A protein surface that mixes nonpolar and charged groups poses a difficult chemical problem: a binder must cover the former without leaving the latter stripped of water and short of partners. The site on this target, a plasmid stabilization protein from Candidatus Daviesbacteria, combined a β-strand with helices bearing both hydrophobic and basic side chains.

Target sequence: MYQISFSRNALKSLKKFPVADQIRIKKVFQKIKENPFSLDVKKLGSPHKTSHRIRTGSYRIFLDIDATSKVILVADIIRRTTPTYH

Starting nanobody (VHH): QVQLAETGGGLVQPGGARTLSCAASESISNILFVGWYRQAPGKPRELVAEITFDGGTLYGDSLKGRFTISRDNAANTVNLQMNNLAPEDTALYYCNAWFVRDGLAYDYWGQGTQVTVSS

The predicted pose of the binder on its target:
């Protein structure tokens, strides 16, 4: 079982989201603690700053997963607006 | 290490009321989330009510209006007032709390308290 760690920015962002969204995101954290790959986790390559990303509703959760220490760092949580076309 | 202890369960008649209490062994002033969940036999665990760090509340969809969650920082408890109980409310009720300390999240569960609604 993994332990969740928050960056300061991720924790601050989480605390500002609407209550229902905070609790939906909490459920994501509960699932990835048991198995970080139980959800639709996208592995990120260069030039991304973090190793993985999860989508939940309009939110994107950026993760660094350390299998050796069994820690998942939540590096950022970003609320995305509807994608714009070009 | 935080411990959560649920009390207030038991047998109750339909239409009755109950207050469940969750006592924490450490101050709940540093919580990120605290709330009540329930699980009936053969069913998944479901959210009953949650309080976020700033006092925001969310109730499970089918429970809104009959149940009220509150927290008492002085007593270090989180309470669930349940009114107009029905047989479908029969379940094991669990307290859950998330604390954040030095960036690390600690997710604690109580052992649960049984509420049984029967005529």
């Amino acid at each position: 079982m993994y332990q969740i760690s928050f960056s300061r920015n991720a924790l601050k962002s989480l605390k500002k989201f609407p209550v229902a969204d905070q609790i939906r995101i909490k459920k994501v954290f509960q699932k990835i603690k048991e198995n970080p790959f139980s959800l639709d986790v996208k592995k990120l390559g260069s030039p991304h700053k973090t190793s993985h990303r999860i989508r939940t509703g309009s939110y994107r959760i950026f993760l660094d997963i350390d299998a050796t220490s069994k820690v998942i760092l939540v590096a950022d949580i970003i609320r995305r607006t509807t994608p714009t076309y070009h | 290490q935080v411990q959560l202890a649920e009390t207030g369960g038991g047998l109750v008649q339909p239409g009755g009321a109950r207050t469940l209490s969750c006592a924490a062994s450490e101050s709940i002033s540093n919580i990120l989330f605290v709330g009540w969940y329930r699980q009936a036999p053969g069913k998944p665990r479901e959210l009953v009510a949650e309080i976020t760090f700033d006092g925001g509340t969310l109730y499970g969809d089918s429970l809104k209006g009959r149940f009220t969650i509150s927290r008492d920082n002085a007593a270090n408890t989180v309470n669930l007032q349940m009114n107009n109980l029905a047989p479908e409310d029969t379940a094991l009720y669990y307290c859950n709390a998330w604390f954040v300390r030095d960036g690390l999240a600690y997710d604690y569960w109580g052992q649960g308290t049984q509420v049984t609604v029967s005529s």

Residues are numbered sequentially along each chain, not by an antibody convention. All structures and effects on binding were computed from a model of the complex, and none was measured.

At the start, the binder's CDR3 loop paired through its backbone with target Ile4 and Phe6, while CDR1 and CDR2 lay against the helical surface. Binder Tyr37, Glu50 and Asn96 made polar contacts with target Lys26. Each step altered the working design, the best sequence found up to that point.

## Step 1: position 103

The substitution G103L, in CDR3, was predicted to favor binding. Binder Gly103 had offered only a backbone hydrogen bond to target Phe6. Leucine kept it, added a backbone hydrogen bond to target Ser5 and packed against target Arg8. Arginine has a nonpolar stem beneath its charged tip, and covering it probably contributed to the gain. Leu103 entered the working design.

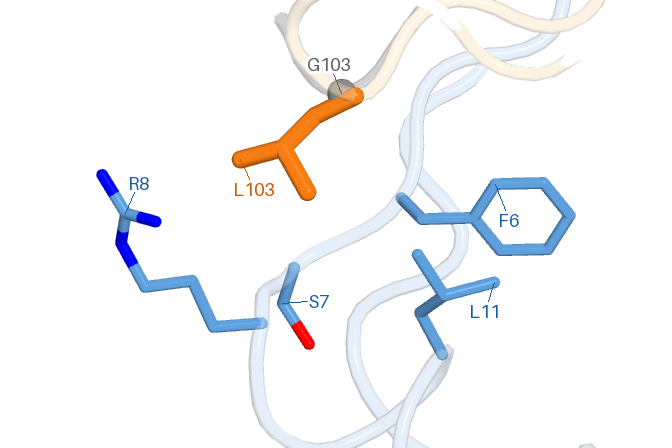
G103L beside target Phe6, Ser7, Arg8 and Leu11, with the old side chain in gray, the new in orange and target residues in blue. Throughout, dashed lines are the polar contacts of just the one model drawn; the text follows the consensus of the predictions, so the two can differ.

## Step 2: position 103

The L103V variant was modelled as a weaker binder and was dropped. Valine preserved the backbone bond to target Phe6 but lost the contacts with Ser5 and Arg8. Being a carbon shorter than leucine, it apparently lacked the reach.

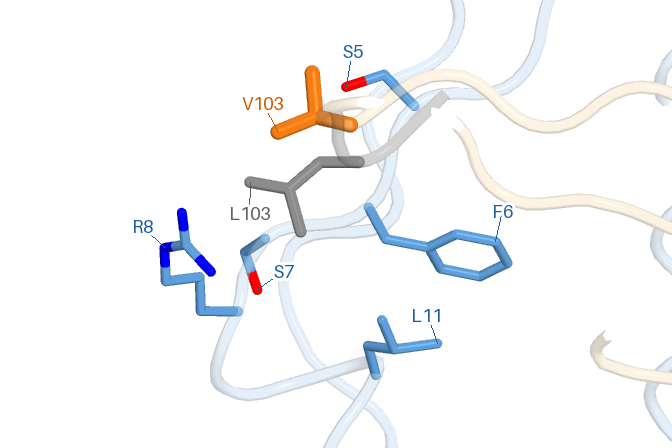
L103V with target Ser5, Phe6, Ser7, Arg8 and Leu11.

## Step 3: position 100

Introducing V100E into CDR3 left predicted binding about level. Binder Val100 had rested on target Phe6 and Leu11; glutamate touched only Leu11, and binder Leu32 lost target Lys15. The contacts do not explain why these losses cost so little. Valine stayed.

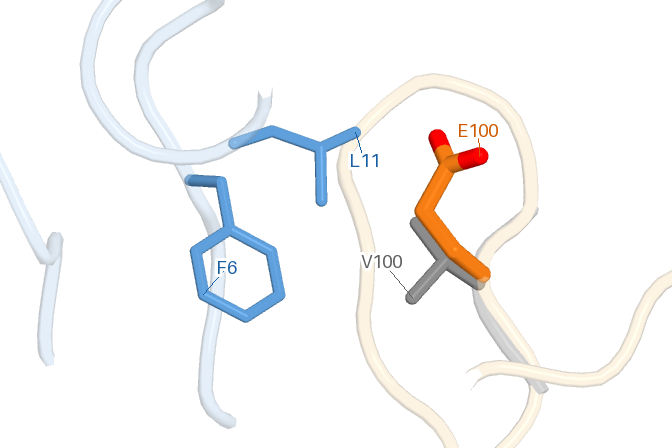
V100E with target Phe6 and Leu11.

## Step 4: position 104

The binder bearing L104Y was expected to engage the target about as tightly as the working design. In CDR3, tyrosine extended leucine's contact with target Ser5 to include Gln3, while binder Trp98 lost target Lys33. These polar strand residues seemed to offer a larger ring little reward, and leucine was retained.

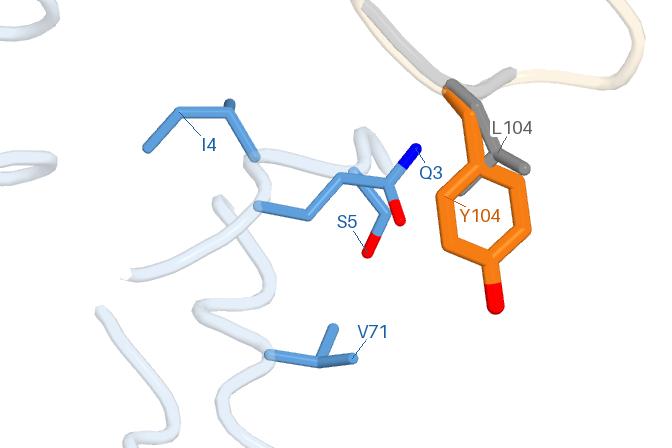
L104Y with target Gln3, Ile4, Ser5 and Val71.

## Step 5: positions 56 and 100

Together, G56V and V100F were strongly unfavorable for predicted binding. In CDR2, Val56 packed on target Val19, which glycine had only grazed. Binder Phe100 kept target Leu11 but exchanged Phe6 for Lys15, and binder Leu58 lost target Ala20. Losing Phe6 had been tolerated in step 3, so ring bulk or the loss of glycine's flexibility seemed likelier causes. The pair was discarded without either being tested alone.

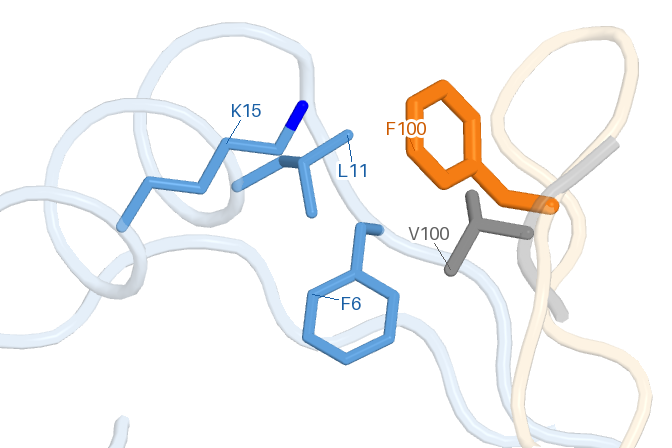
V100F with target Phe6, Leu11 and Lys15.

## Step 6: position 32

The L32P variant brought no clear predicted gain or loss and was not adopted. In CDR1, leucine had covered target Leu11 and Lys15, whereas proline made no stable contact. Several other contacts lapsed, but binder Tyr37 gained a hydrogen bond to target Gln30, and binder Leu47 and Leu58 met target Lys27 and Arg24, respectively. This redistribution may have compensated.

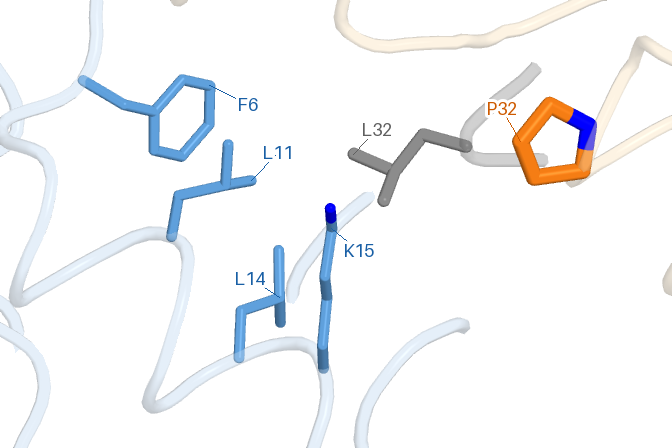
L32P with target Phe6, Leu11, Leu14 and Lys15.

## Step 7: position 58

With L58V in CDR2, computed binding held steady. Valine kept leucine's contact with target Ile23 and traded Ala20 for Val19. One aliphatic group appeared to serve as well as another on this nonpolar patch, and Leu58 remained.

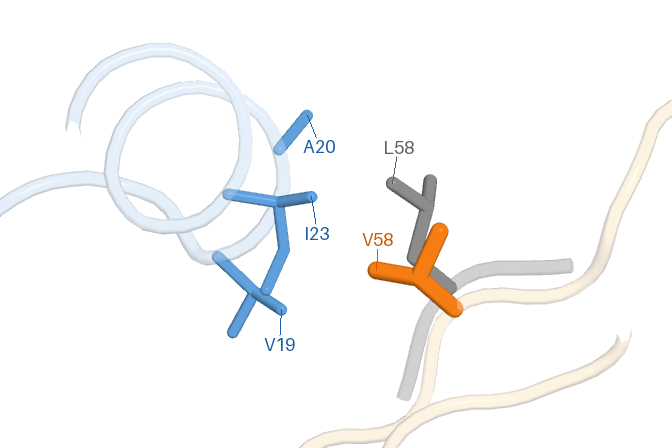
L58V with target Val19, Ala20 and Ile23.

## Step 8: position 105

The binder carrying A105R was predicted to engage the target far less tightly and was rejected. In CDR3, Ala105 had hydrogen-bonded through its backbone to target Gln3 and Ile4 while packing on Ile4 and Phe6. The variant could not be placed reliably, so its contacts were unknown. A long, charged side chain plausibly suited these hydrophobic neighbors poorly.

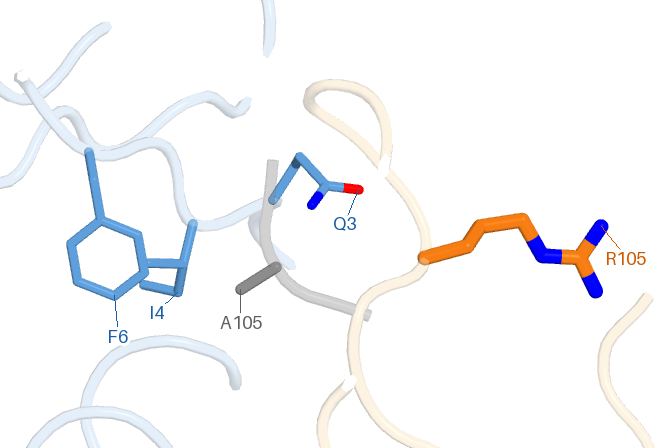
A105R laid onto the earlier design's pose, with target Gln3, Ile4 and Phe6.

## Step 9: positions 33 and 104

Combining F33E and L104T had a large adverse effect on modelled binding. In CDR1, Glu33 kept phenylalanine's packing on target Ile23 and Lys26 and added a salt bridge to the lysine, but lost Gln22. Binder Thr104 touched target Gln3 and hydrogen-bonded to Ser5.

Meanwhile, binder Tyr37 lost its hydrogen bond to Lys26, binder Glu50 stopped packing on that lysine, and binder Trp98 shifted from target Gln30 toward Phe6. The new acid may have disturbed the lysine's existing partners, although the threonine could share the blame. Neither was kept.

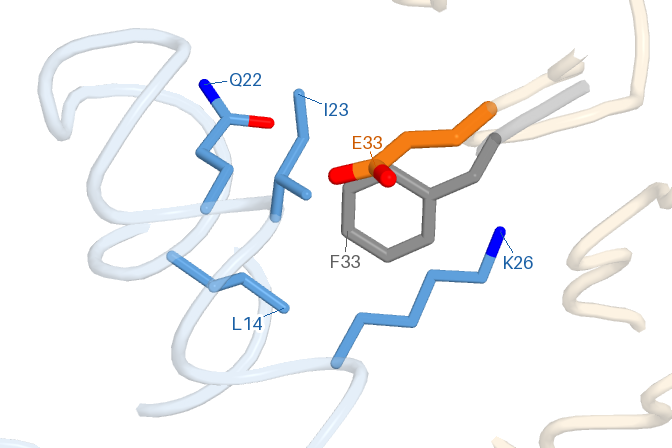
F33E with target Leu14, Gln22, Ile23 and Lys26.

## Step 10: positions 33 and 50

The variant with F33L and E50Q was predicted to bind less well and was set aside. Binder Leu33 reached the same target residues as phenylalanine. In CDR2, neutral Gln50 kept target Ile23 but lost glutamate's packing and salt bridge with Lys26. Binder Tyr37 also released the lysine, and binder Trp98 exchanged target Gln30 and Lys33 for Phe6 and Leu14. The missing charge was a plausible cause, though it was not isolated.

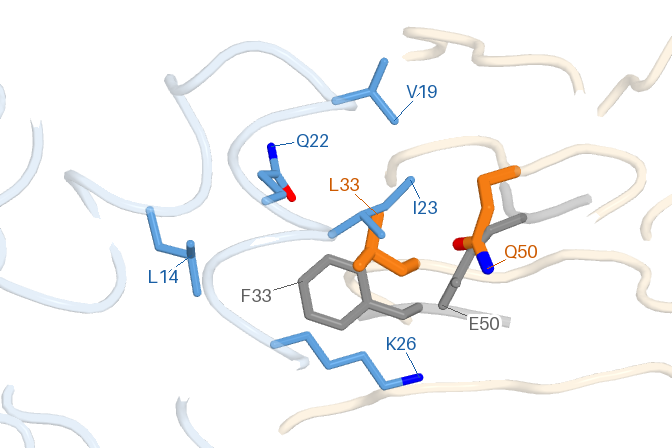
F33L and E50Q with target Leu14, Val19, Gln22, Ile23 and Lys26.

## Step 11: position 50

Introducing E50W alone made predicted binding much looser. Tryptophan packed on target Ile23 and Lys26, as glutamate had, but could form no salt bridge, and binder Tyr37 again lost its hydrogen bond. As in step 10, the lysine seemed to need a counter-charge, and the ring's bulk may have added to the cost. Glu50 stayed.

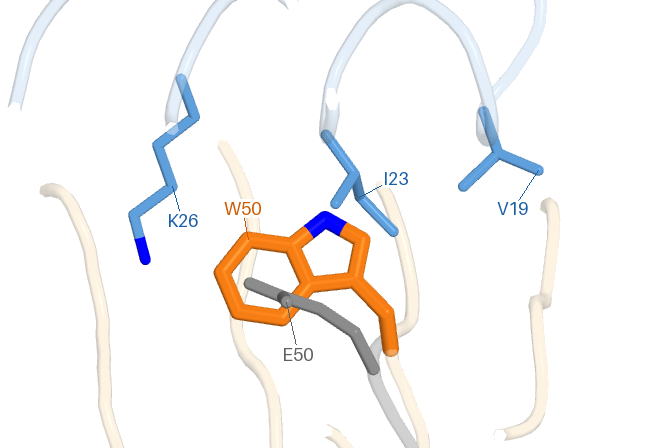
E50W with target Val19, Ile23 and Lys26.

## Step 12: position 103

The binder bearing L103I was expected to hold the target less tightly than the working design. Isoleucine, like valine, kept the backbone bond to target Phe6 and lost Ser5 and Arg8. Because isoleucine and leucine are isomers, size alone could not account for this; branching next to the backbone probably put the bulk in the wrong place. Leucine was retained.

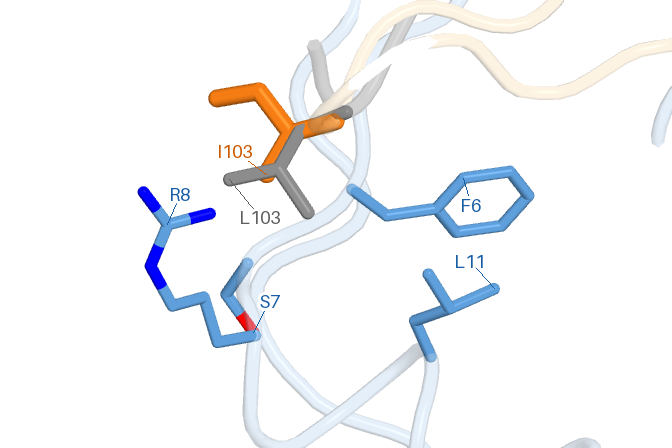
L103I with target Phe6, Ser7, Arg8 and Leu11.

## Step 13: position 100

V100P was strongly unfavorable in the prediction and was discarded. Valine had packed on target Phe6 and Leu11, but no dependable structure of the complex emerged with proline. Proline restricts the backbone and lacks an amide hydrogen, so it may have distorted the stretch of CDR3 leading to the target strand.

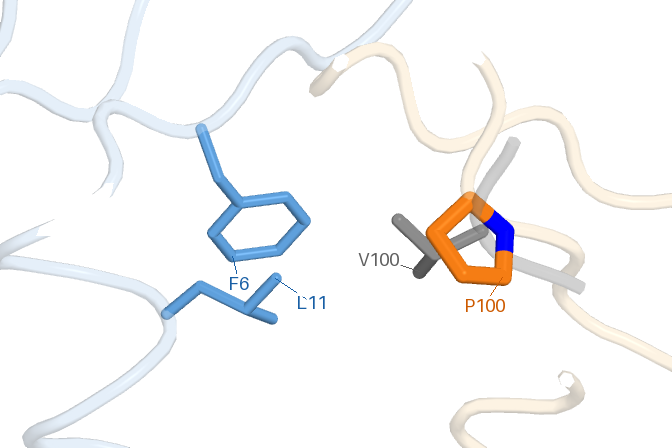
V100P with target Phe6 and Leu11.

## Step 14: positions 96 and 105

The variant combining N96D and A105F, both in CDR3, was modelled as a far weaker binder and was dropped. Asp96 replaced asparagine's hydrogen bond to target Lys26 with a salt bridge. Binder Phe105 kept alanine's contacts with target Ile4 and Phe6 but lost the backbone bond to Gln3, and binder Leu58 lost target Ala20. The rigid ring may have fitted poorly, or another acid near binder Glu50 may have been costly; the two effects could not be separated.

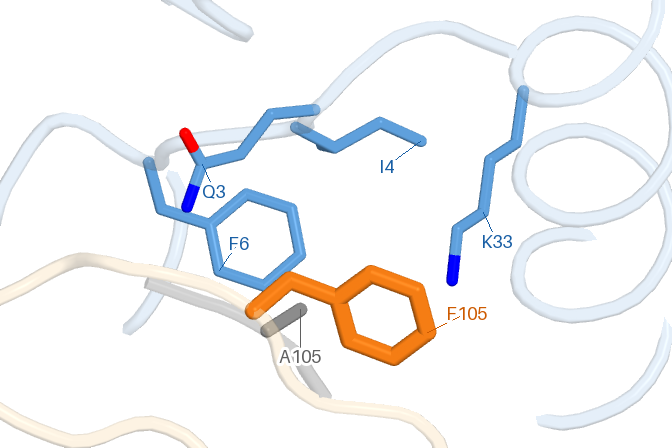
A105F with target Gln3, Ile4, Phe6 and Lys33.

## Step 15: position 57

When T57M was introduced into CDR2, predicted binding scarcely changed. Threonine and methionine alike only brushed target Val19, suggesting a peripheral position. Elsewhere, binder Trp98 traded target Lys33 for Phe6, and binder Asp107 gained a hydrogen bond to target Gln30. Thr57 remained.

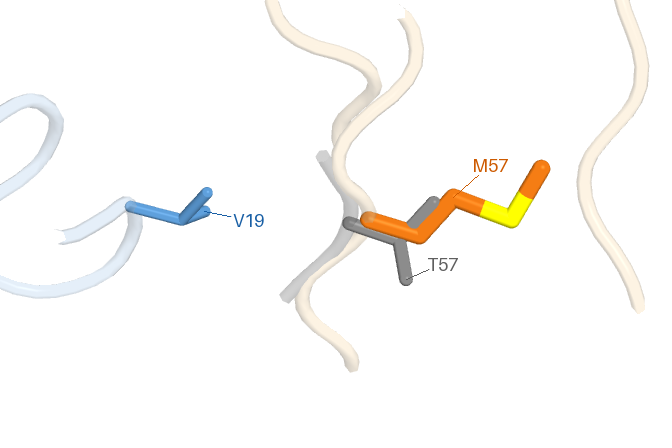
T57M with target Val19.

## Step 16: positions 105 and 107

The binder bearing A105L and D107E, both in CDR3, was predicted to engage the target more tightly and became the working design. Leu105 preserved alanine's backbone bonds and packing while extending to target Phe29. Binder Asp107 had only skimmed target Gln30 and Lys33 in the preceding design; the longer glutamate hydrogen-bonded to Gln30 and formed a salt bridge with Lys33.

The added reach apparently outweighed the loss of binder Asn96's bond to target Lys26 and binder Leu58's contact with target Ala20. Neither substitution could be credited alone.

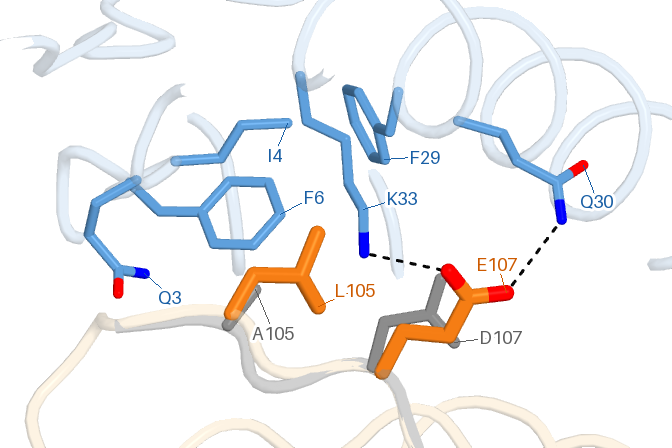
A105L and D107E with target Gln3, Ile4, Phe6, Phe29, Gln30 and Lys33.

## Step 17: positions 32 and 100

The pairing of L32R with V100I was very unfavorable for computed binding and was rejected. Binder Ile100 matched valine's contacts with target Phe6 and Leu11. Binder Arg32, however, lost Leu11 and placed its positive charge close to target Lys15, which binder Phe53 no longer touched. Since removing leucine had been tolerated in step 6, repulsion seemed the likeliest explanation, though isoleucine was not tested separately.

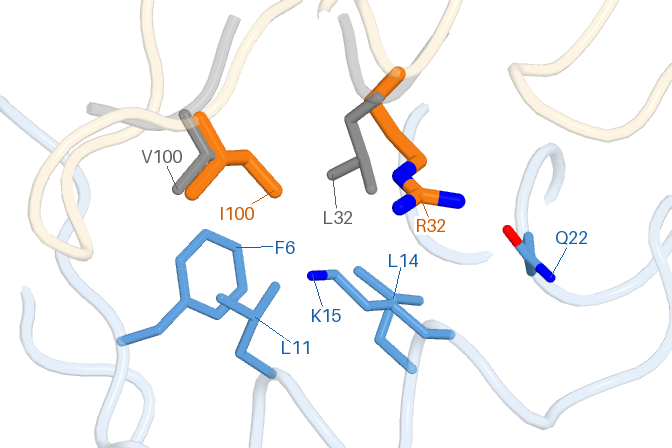
L32R and V100I with target Phe6, Leu11, Leu14, Lys15 and Gln22.

## Step 18: position 103

The L103H variant was predicted to bind more weakly and was not kept. Histidine maintained the backbone pairing with target Phe6 and added a hydrogen bond to that residue's backbone, but gave up leucine's packing on Arg8. Every replacement for Leu103 had lost this contact, supporting the inference that it mattered.

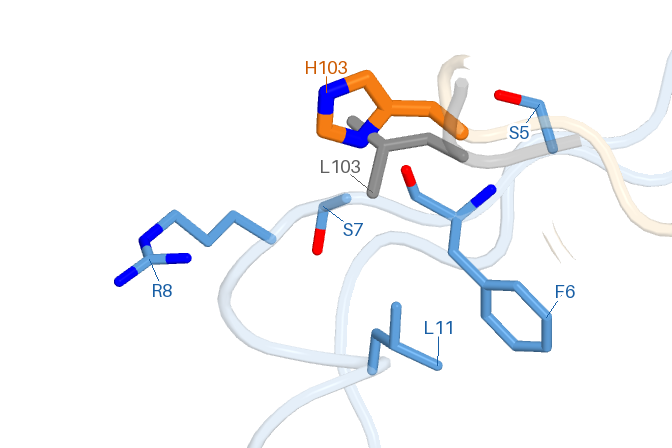
L103H with target Ser5, Phe6, Ser7, Arg8 and Leu11.

## The resulting design

The best design carried G103L, A105L and D107E. It was predicted to bind far better than the starting nanobody, and its interface was modelled with confidence.

Final sequence: QVQLAETGGGLVQPGGARTLSCAASESISNILFVGWYRQAPGKPRELVAEITFDGGTLYGDSLKGRFTISRDNAANTVNLQMNNLAPEDTALYYCNAWFVRDLLLYEYWGQGTQVTVSS

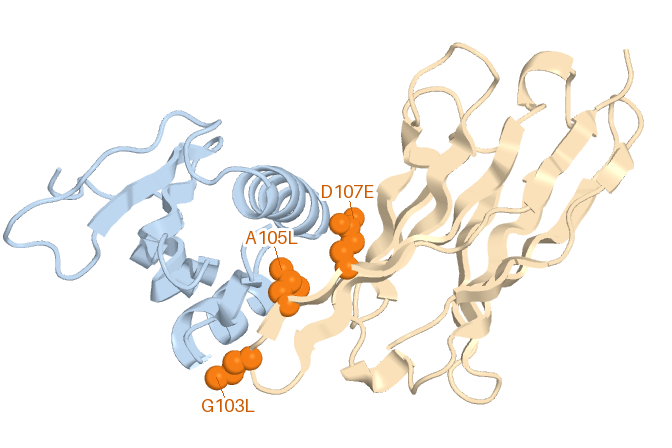
The final complex, with the target in pale blue, the binder in pale orange and side chains that differ from the start as orange spheres.

Along the target strand, the predictions favored a CDR3 that paired through its backbone with Ile4 and Phe6. Leucine suited binder position 103, where it reached target Arg8 as valine, isoleucine and histidine did not. Leucine at binder position 105, covering target Ile4, Phe6 and Phe29, was favored together with glutamate at 107, facing target Gln30 and Lys33.

On the helical surface, the predictions favored keeping binder Glu50 and Tyr37 as polar partners of target Lys26, with binder Phe33 and Trp98 packed alongside. Binder positions 32, 57, 58, 100 and 104 each tolerated a substitution, without clear benefit.

The models argued against removing the acid at binder position 50, placing proline at 100 or placing arginine at 105. Less certainly, because the changes came in pairs, they discouraged a positive charge beside target Lys15, extra acids around target Lys26, and phenylalanine at binder position 100 or 105.